The target is a polyprenyl synthetase family protein from Neoptera.

Target sequence: MPGTMSAGTMRRLASSMQSTSTGSLPDYGAQIVDPYRLLEDDLHGIYEDIRSELERNTNQPELNTIATYYFDGQGKALRPMVAILMAKAVAMISEMIHSASLIHDDVIDQSDFRRGKPSVNVLWNHKKVAMAGDFILAVASMMIARLRSDEVTLVLSQVVTDLVQGEFMQLGSKETENERFAHYLTKTYRKTASLIANSVKAVALLSGADETTSELAFQYGRNLGLSFQLVDDLLDFVSSIQS

Starting binder sequence: DVSDLSEEEIDEEIKKIYEKAKDYIEKVINSDVTKEEIEELIEEVVEFRDKALDFGDKELYKFAVALRTLFIQYYYLGNNEIVKEKLRELLKYI

Co-folded model of the target and the binder:
């Protein structure tokens, strides 16, 4: 399992930063991974799909022949392969950040303290689960650094600060109804949609998109995430009324 | 009685933690912190997170998790202006 090997190499970051700098076990010559075999299913038929889209959008046989000439399946599909590898890396980082966020939410939300110490066994169990969330975030942070993209680092690090900002937002006693709705949308963005928006933008940036296209990708992800959360909130409200 | 620590004592400890965190963030922003120094700061922030859990303070808990994550990013990226800017954003909430 590829994730197990990566996680095992980096497990010690959560407890000691020095243990990760020298004890690596690079396996000289152990595996040469052919990315085309790894991605065979993702790459299968991409040239045929391109040809189909071009053919669907022209009525002229000569234009169709010319436009599809370069998509005959003889190329190595290097650009699609690189794009898919980059998207997989961002998806892994995004899922890790999401899961660690859920772990930390569960730890602090399930800590039902009543102004006293829980038993040592209960407290140590919560702290061990918190360390697991810490470890996931440490590995995600290392993977972000491996991408060597300042723009992607900025975009994915914004997710971390947005999660904190969502927790610090409080409804004030002086807020109007319009301010309460704007506050809800901002909190919902930071808690839910920010991860999707920034992940889609990160993929666009890694694929070489310009600033305009990358911002459109961000807005698409933001609107998608907000729409899902608004529907979920509406469904919860409808369910509570019918009960 | 609720506990051996009064709510006033807990609130004062939380205030001290935020003051230390601000000092640590400013140190990282304003200087070229060594690898050994950032590792020490990361350990201190883990203690902040653990105290937040002991106190049941959700805001401090999430702040400490984020601060630790940004310090780890600083560790891997080194003296990096992007991480410093995110640390400046974090200061706005304390």
């Amino acid at each position: 399992m590829p994730g197990t090997m990566s996680a095992g190499t980096m497990r010690r970051l959560a407890s000691s930063m020095q243990s990760t700098s020298t004890g690596s076990l690079p396996d000289y010559g152990a595996q040469i991974v052919d990315p085309y075999r790894l991605l065979e299913d993702d790459l299968h038929g991409i040239y045929e799909d391109i040809r189909s889209e071009l053919e669907r959008n022209t009525n002229q046989p000569e234009l169709n022949t010319i436009a599809t000439y370069y998509f005959d399946g003889q190329g190595k599909a290097l650009r699609p392969m690189v794009a898919i590898l980059m998207a997989k890396a961002v998806a892994m980082i995004s899922e890790m950040i999401h899961s660690a966020s859920l772990i930390h939410d569960d730890v602090i939300d399930q800590s039902d303290f009543r102004r006293g110490k829980p038993s040592v066994n209960v407290l140590w169990n919560h702290k061990k689960v918190a360390m697991a969330g810490d470890f996931i975030l440490a590995v995600a942070s290392m993977m972000i650094a491996r991408l060597r993209s300042d723009e992607v680092t900025l975009v994915l690090s914004q997710v971390v600060t947005d999660l904190v900002q969502g927790e610090f937002m409080q409804l004030g006693s002086k807020e109007t109804e319009n301010e309460r709705f704007a506050h809800y949308l901002t909190k919902t963005y930071r808690k839910t949609a920010s991860l999707i928006a920034n992940s889609v933008k990160a993929v666009a940036l890694l694929s070489g998109a310009d600033e305009t296209t990358s911002e459109l990708a961000f807005q698409y992800g933001r609107n998608l995430g907000l729409s899902f959360q608004l529907v979920d909130d509406l469904l919860d409200f409808v369910s509570s009324i019918q009960s | 009685d609720v506990s051996d620590l009064s709510e006033e004592e807990i609130d004062e400890e939380i205030k001290k933690i935020y003051e230390k965190a601000k000092d640590y963030i400013e140190k990282v922003i304003n200087s070229d912190v060594t690898k050994e120094e950032i590792e020490e700061l990361i350990e201190e922030v883990v203690e902040f997170r653990d105290k937040a859990l002991d106190f049941g303070d959700k805001e401090l808990y999430k702040f400490a998790v984020a601060l630790r994550t940004l310090f780890i990013q600083y560790y891997y990226l080194g003296n990096n202006e992007i991480v410093k800017e995110k640390l400046r954003e974090l200061l706005k909430y304390i």

All structures and binding outcomes here are computed predictions, and none has been checked by experiment.

Problem: The starting binder is the first template. On the target, its A66 touches V164, R68 pairs with D134 and E89 hydrogen-bonds to Q158, while F55 has no steady partner. What do F55→E, A66→D, R68→K and E89→H do?

Solution: The modelled interface deteriorates sharply, and the template stays. The binder shifts, H89 loses the hydrogen bond, and two salt bridges to the target's E167 disappear, though K68 keeps its pairing. D66 reaches the backbone of the target's Q165 but puts a charge against nonpolar V164, one plausible cost among several.

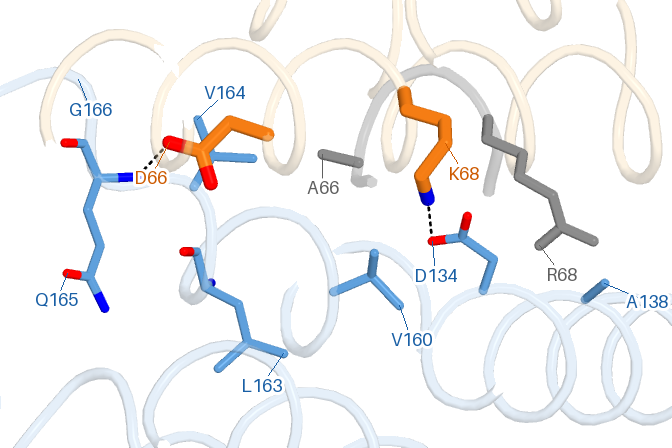
R68→K and A66→D near the target's D134, V164 and Q165, with old side chains gray, new ones orange and target residues blue. Each close-up shows one of several predicted models, with close polar atoms joined by dashes; some don't hold up in repeat predictions, and the text doesn't count them.

Problem: Binder G56 grazes the target's I108 and F113, E59 and Y93 meet its F168, and Y76 rests on its M142. How does a design with G56→M, E59→I, Y76→V and Y93→N fare?

Solution: It is far less likely to bind, by the model, and is dropped. No reliable pose emerges, so contacts cannot explain the result or single out a mutation.

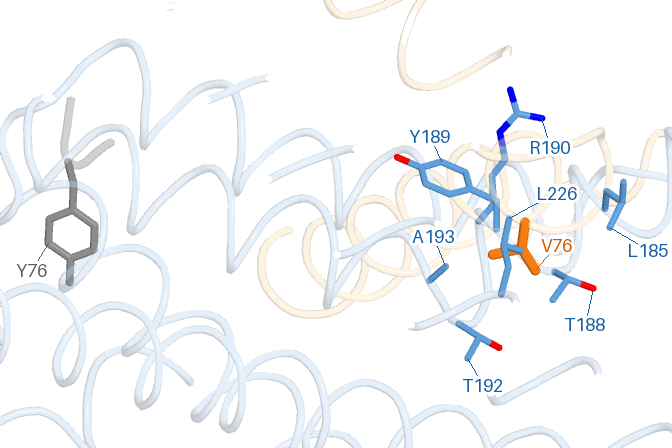
Y76→V, with the variant overlaid on the template's pose and the target's L185, T188 and Y189 drawn.

Problem: Binder L53 sits among the target's V107, I108, L123, H126 and K127, A66 faces its V164, and K86 bonds to its Q158. What follows from L53→I, A66→R and K86→Q?

Solution: The modelled interface is about as good as before, so the template stands. In a shifted pose, I53 touches fewer residues, R66 meets the target's T161, and Q86 makes only glancing contact. New packing elsewhere may offset three lost salt bridges.

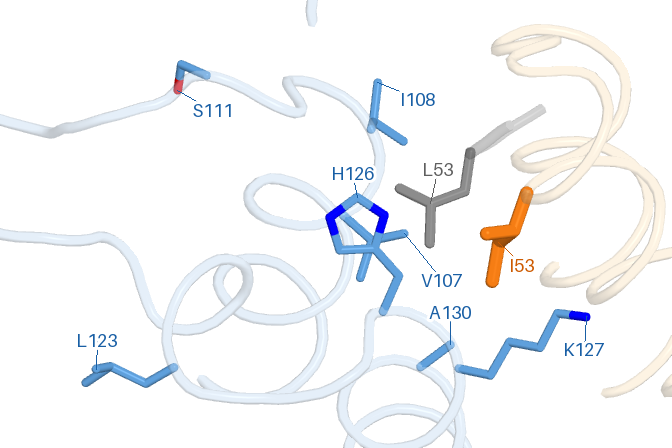
L53→I beside the target's V107, I108, H126 and K127.

Problem: Binder K58, on helix 3, lies against the target's I108 and forms salt bridges with its D109 and E167. What does K58→Y do?

Solution: The mutation is expected to hurt and is not kept. Tyrosine touches the target's I108 and F113 but gives up both salt bridges, suggesting that this acidic patch prefers a positive charge to extra packing.

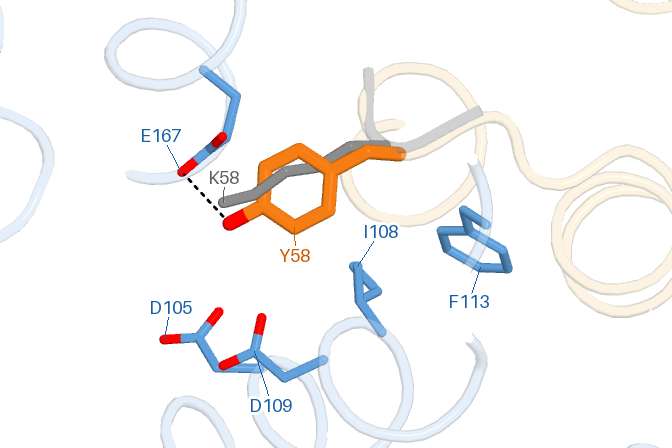
K58→Y near the target's I108, D109, F113 and E167.

Problem: Binder Y93, on helix 4, hydrogen-bonds to the target's Q165 and leans on its F168. What happens with Y93→L?

Solution: The modelled interface improves, and this design becomes the template. Leucine touches both residues without the hydrogen bond. A compact nonpolar side chain may fit better here, though the contacts show no obvious gain.

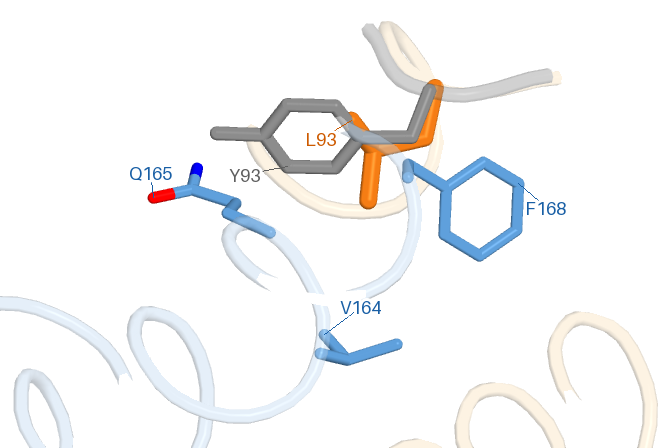
Y93→L beside the target's V164, Q165 and F168.

Problem: Binder I72 touches the target's A138, V83 has no steady partner, and K86 lies along the target's L154, Q158 and T161. What comes of I72→W, V83→I and K86→Q?

Solution: This design is more likely to bind, by the model, and all three mutations carry forward. W72 extends to the target's A7 and M10, I83 brushes its T153 and S157, and Q86 hydrogen-bonds to its Q158 and T161. The larger ring and the amide's fit to polar neighbors could both contribute, but neither is tested alone.

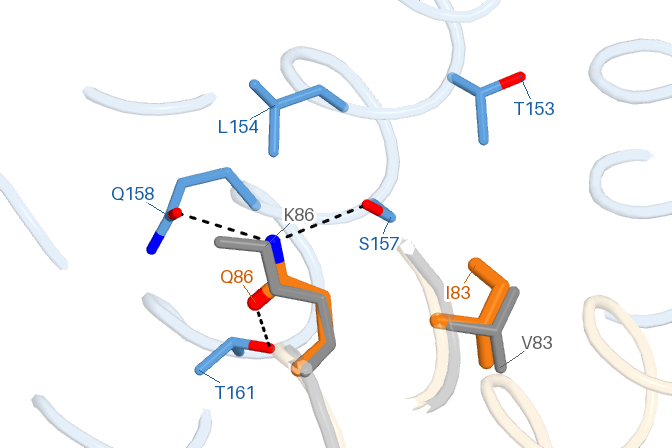
K86→Q and V83→I facing the target's T153, S157, Q158 and T161.

Problem: Binder Q86 now rests on the target's S157 and bonds to its Q158 and T161. How does Q86→W compare?

Solution: The modelled interface deteriorates, so glutamine stays. Tryptophan covers more surface and bonds to the backbone of the target's L154, but loses both earlier hydrogen bonds. Matching these polar side chains probably matters more than bulk.

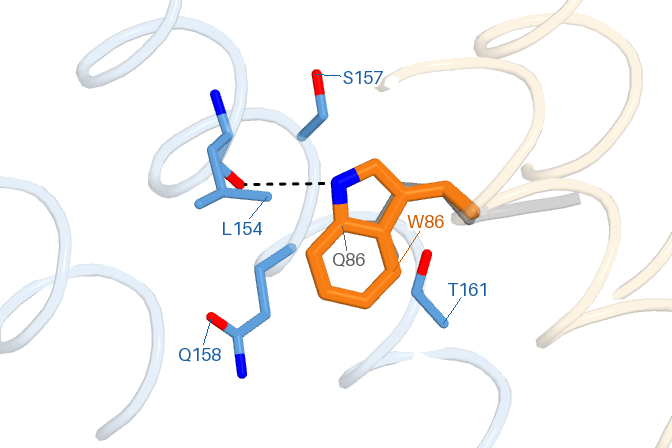
Q86→W against the target's L154, S157, Q158 and T161.

Problem: Binder E59 touches the target's F168 and hydrogen-bonds to its Q170. What is the effect of reversing the charge with E59→K?

Solution: Little change is expected, and the template is retained. Lysine loses the hydrogen bond but still meets F168, so the charge here seems unimportant.

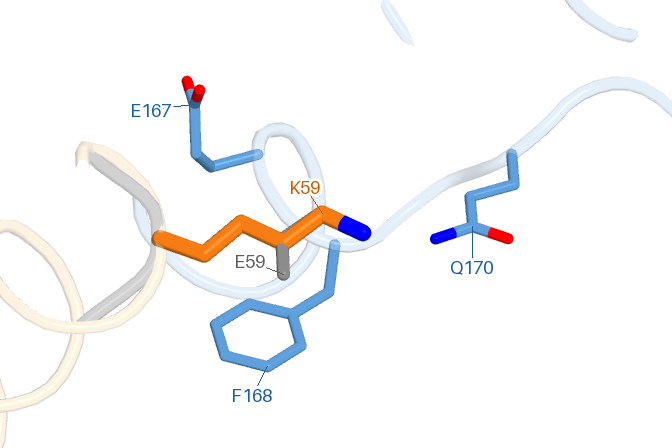
E59→K near the target's F168 and Q170.

Problem: On the target, binder R49 engages A130 and D134, Q86 bonds to Q158 and T161, and L93 touches V164, Q165 and F168. What do R49→L, Q86→K and L93→E bring?

Solution: Together they are expected to hurt badly and are discarded. L49 cannot form the salt bridge to D134, K86 bonds only to Q158, and E93 brings a charge beside F168 while losing V164. Any of these could contribute.

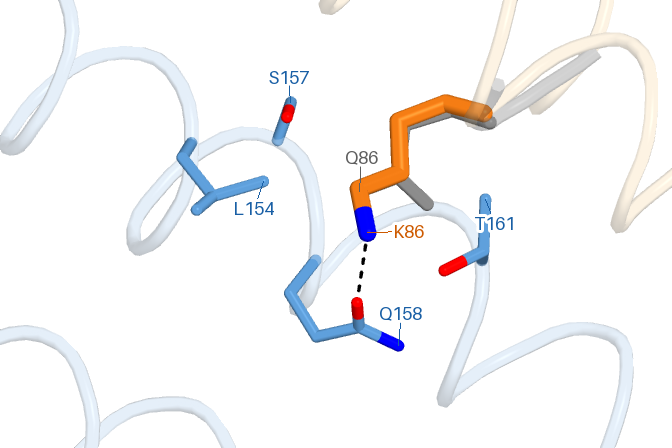
Q86→K beside the target's S157, Q158 and T161.

Problem: Binder E39 pairs with the target's R11, and Y61 hydrogen-bonds to its H104. Binder T69 touches the target's L137 and V160, and I82 its D150, T153 and L154. What about E39→D, Y61→W, T69→I and I82→F?

Solution: By the model, this design is much less likely to bind, and the template holds. D39 loses the salt bridge, I69 keeps its partners, and F82 loses T153. W61 gives up its hydrogen bond and reaches the target's A130, perhaps displacing binder R49, which leaves that residue. The blame cannot be apportioned.

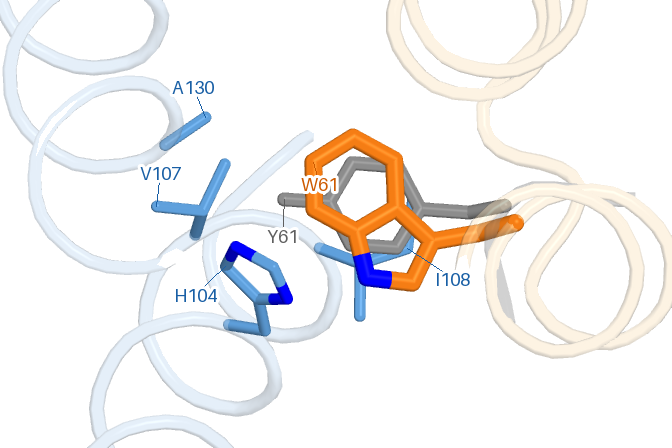
Y61→W among the target's H104, V107, I108 and A130.

Problem: Binder K58 touches the target's I108 and E167 and pairs with its D109, but also lies near its positively charged K191. How does K58→L turn out?

Solution: The modelled interface deteriorates, and lysine remains. Leucine keeps the packing and removes the like-charge pairing, yet loses the salt bridge. As with tyrosine, the missing positive charge is the likely cost.

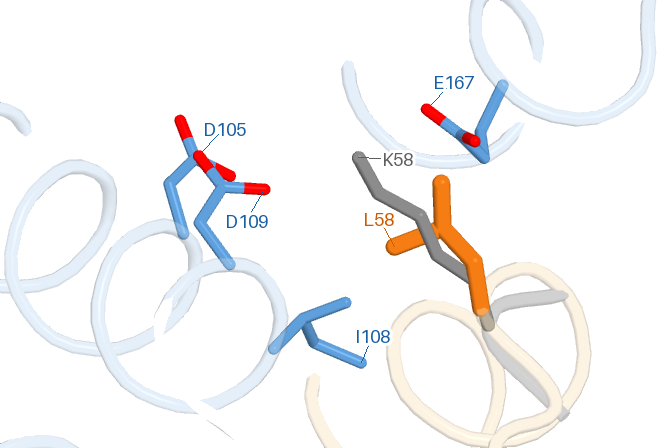
K58→L near the target's D105, I108, D109 and E167.

Problem: Binder E47, on helix 2, makes no steady contact with the target. What does E47→D do?

Solution: The design is about as likely to bind, by the model, and is not adopted. Aspartate only skims the target's M1, as might be expected for a conservative swap outside the main interface.

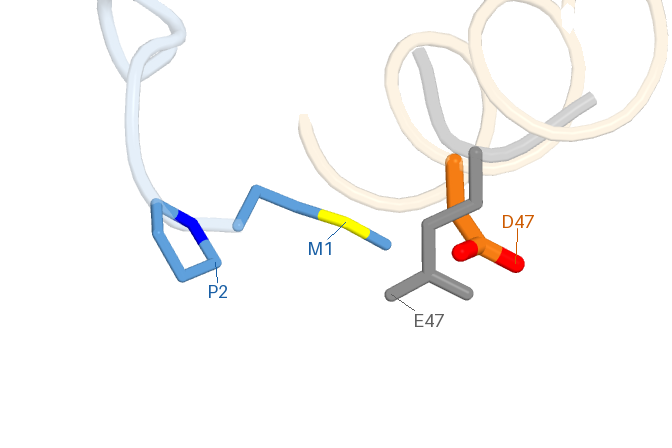
E47→D near the target's M1 and P2.

Problem: Binder L53, on helix 2, nestles against the target's V107, I108 and H126. What is the result of L53→F?

Solution: The modelled interface holds roughly steady, and leucine stays. The ring keeps V107 and H126 but loses I108, and binder R49 and D50 shed some contacts. The site appears to tolerate extra bulk without rewarding it.

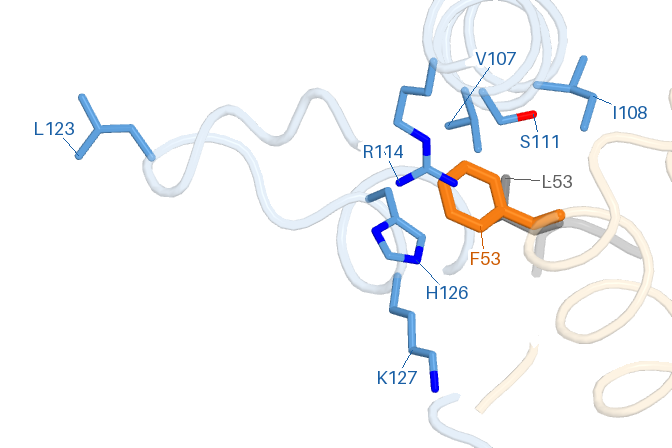
L53→F beside the target's V107, I108 and H126.

Problem: Binder K58 and K62 pair with the target's D109 and D105, F63 touches its V164 and F168, and Q86 bonds to its Q158 and T161. What follows from K58→V, K62→N, F63→M and Q86→L?

Solution: These mutations are expected to hurt greatly and are left behind. The pose shifts, both salt bridges vanish, M63 scarcely reaches V164, and L86 makes no hydrogen bonds. The losses at 58 and 86 echo earlier designs, though their shares are unknown.

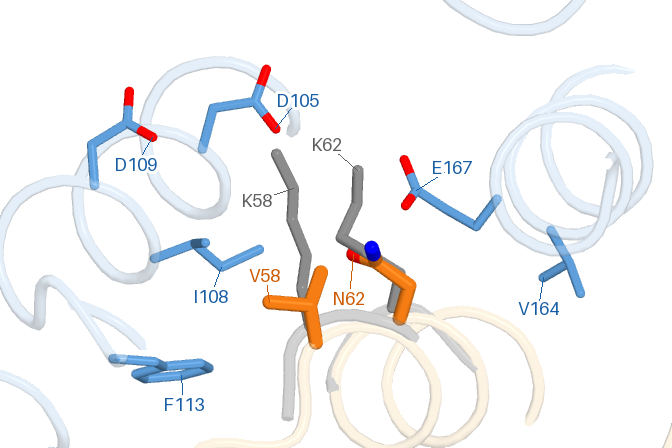
K58→V and K62→N facing the target's D105, I108, D109 and E167.

Problem: Binder L70, on helix 3, rests against the target's V160. How does L70→W fare?

Solution: The design is less likely to bind, by the model, so the template is unchanged. Tryptophan leaves V160 for the target's S157 and a hydrogen bond to its T161. Binder Q86 loses its packing against S157, which suggests crowding.

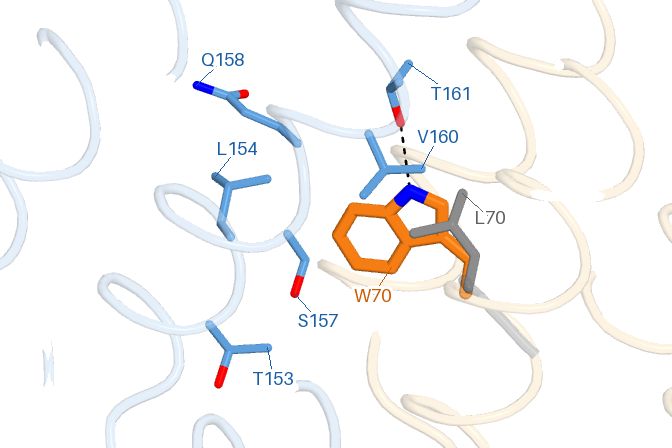
L70→W near the target's S157, V160 and T161.

Problem: Binder L53 still touches the target's V107, I108 and H126. What happens with L53→M?

Solution: It is expected neither to help nor to hurt, and is not carried forward. Methionine keeps V107 and H126, while binder D54 loses its salt bridge to the target's K127. Various nonpolar side chains seem acceptable here.

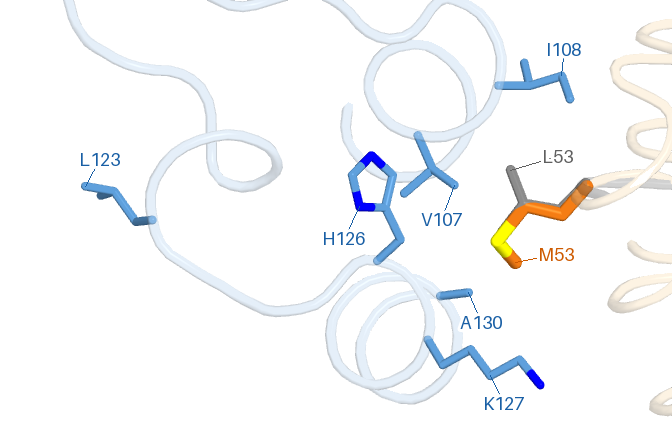
L53→M among the target's V107, I108, H126 and K127.

Problem: Binder K58 and K62 pair with the target's D109 and D105, Y75 hydrogen-bonds to its R11, and Y76 lies on its S141 and M142. What do K58→R, K62→F, Y75→L and Y76→F do?

Solution: The modelled interface improves, and all four enter the template. R58 forms salt bridges with the target's D105, D109 and E167, while F62 covers its H104, D105, I108 and E167. L75 loses contact and F76 keeps its partners. Arginine may take over the charge pairing and free position 62 for packing, but no mutation is isolated.

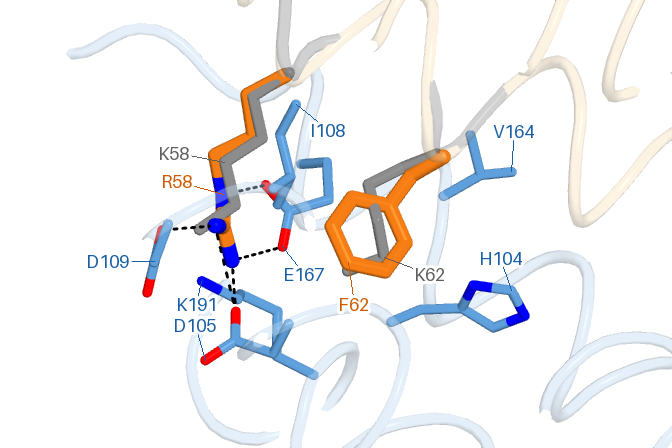
K58→R and K62→F near the target's H104, D105, I108, D109 and E167.

This last design is the best overall. It carries K58→R, K62→F, I72→W, Y75→L, Y76→F, V83→I, K86→Q and Y93→L. By the model, it is far more likely to bind than the start, and its interface is predicted with confidence.

Final binder sequence: DVSDLSEEEIDEEIKKIYEKAKDYIEKVINSDVTKEEIEELIEEVVEFRDKALDFGDRELYFFAVALRTLFWQYLFLGNNEIIKEQLRELLKLI

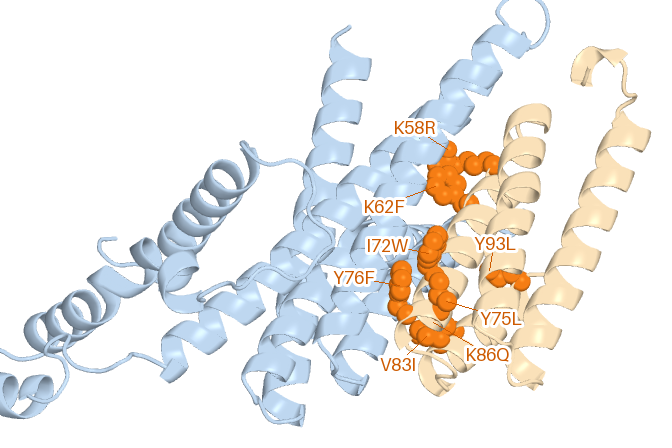
The whole final complex, with the target pale blue, the binder pale orange and side chains that differ from the start as orange spheres.

For this target, the predictions favor a positive charge at binder position 58, facing the target's D105, D109 and E167. They favor glutamine over tryptophan at 86, by the target's S157, Q158 and T161, and leucine over tyrosine at 93, by its V164, Q165 and F168. The best design also places aromatic side chains at 61 and 62 near the target's H104 and I108, at 63 by its F168, and at 72 and 76 along its A138 to M142, with R49 and R68 pairing with its D134. The evidence for these comes only from contacts and grouped mutations. Binder position 53 accepts several nonpolar residues, and the swaps at 47 and 59 matter little. The predictions disfavor uncharged residues at 58, tryptophan at 70 or 86 and, less certainly, acidic residues at 66 or 93.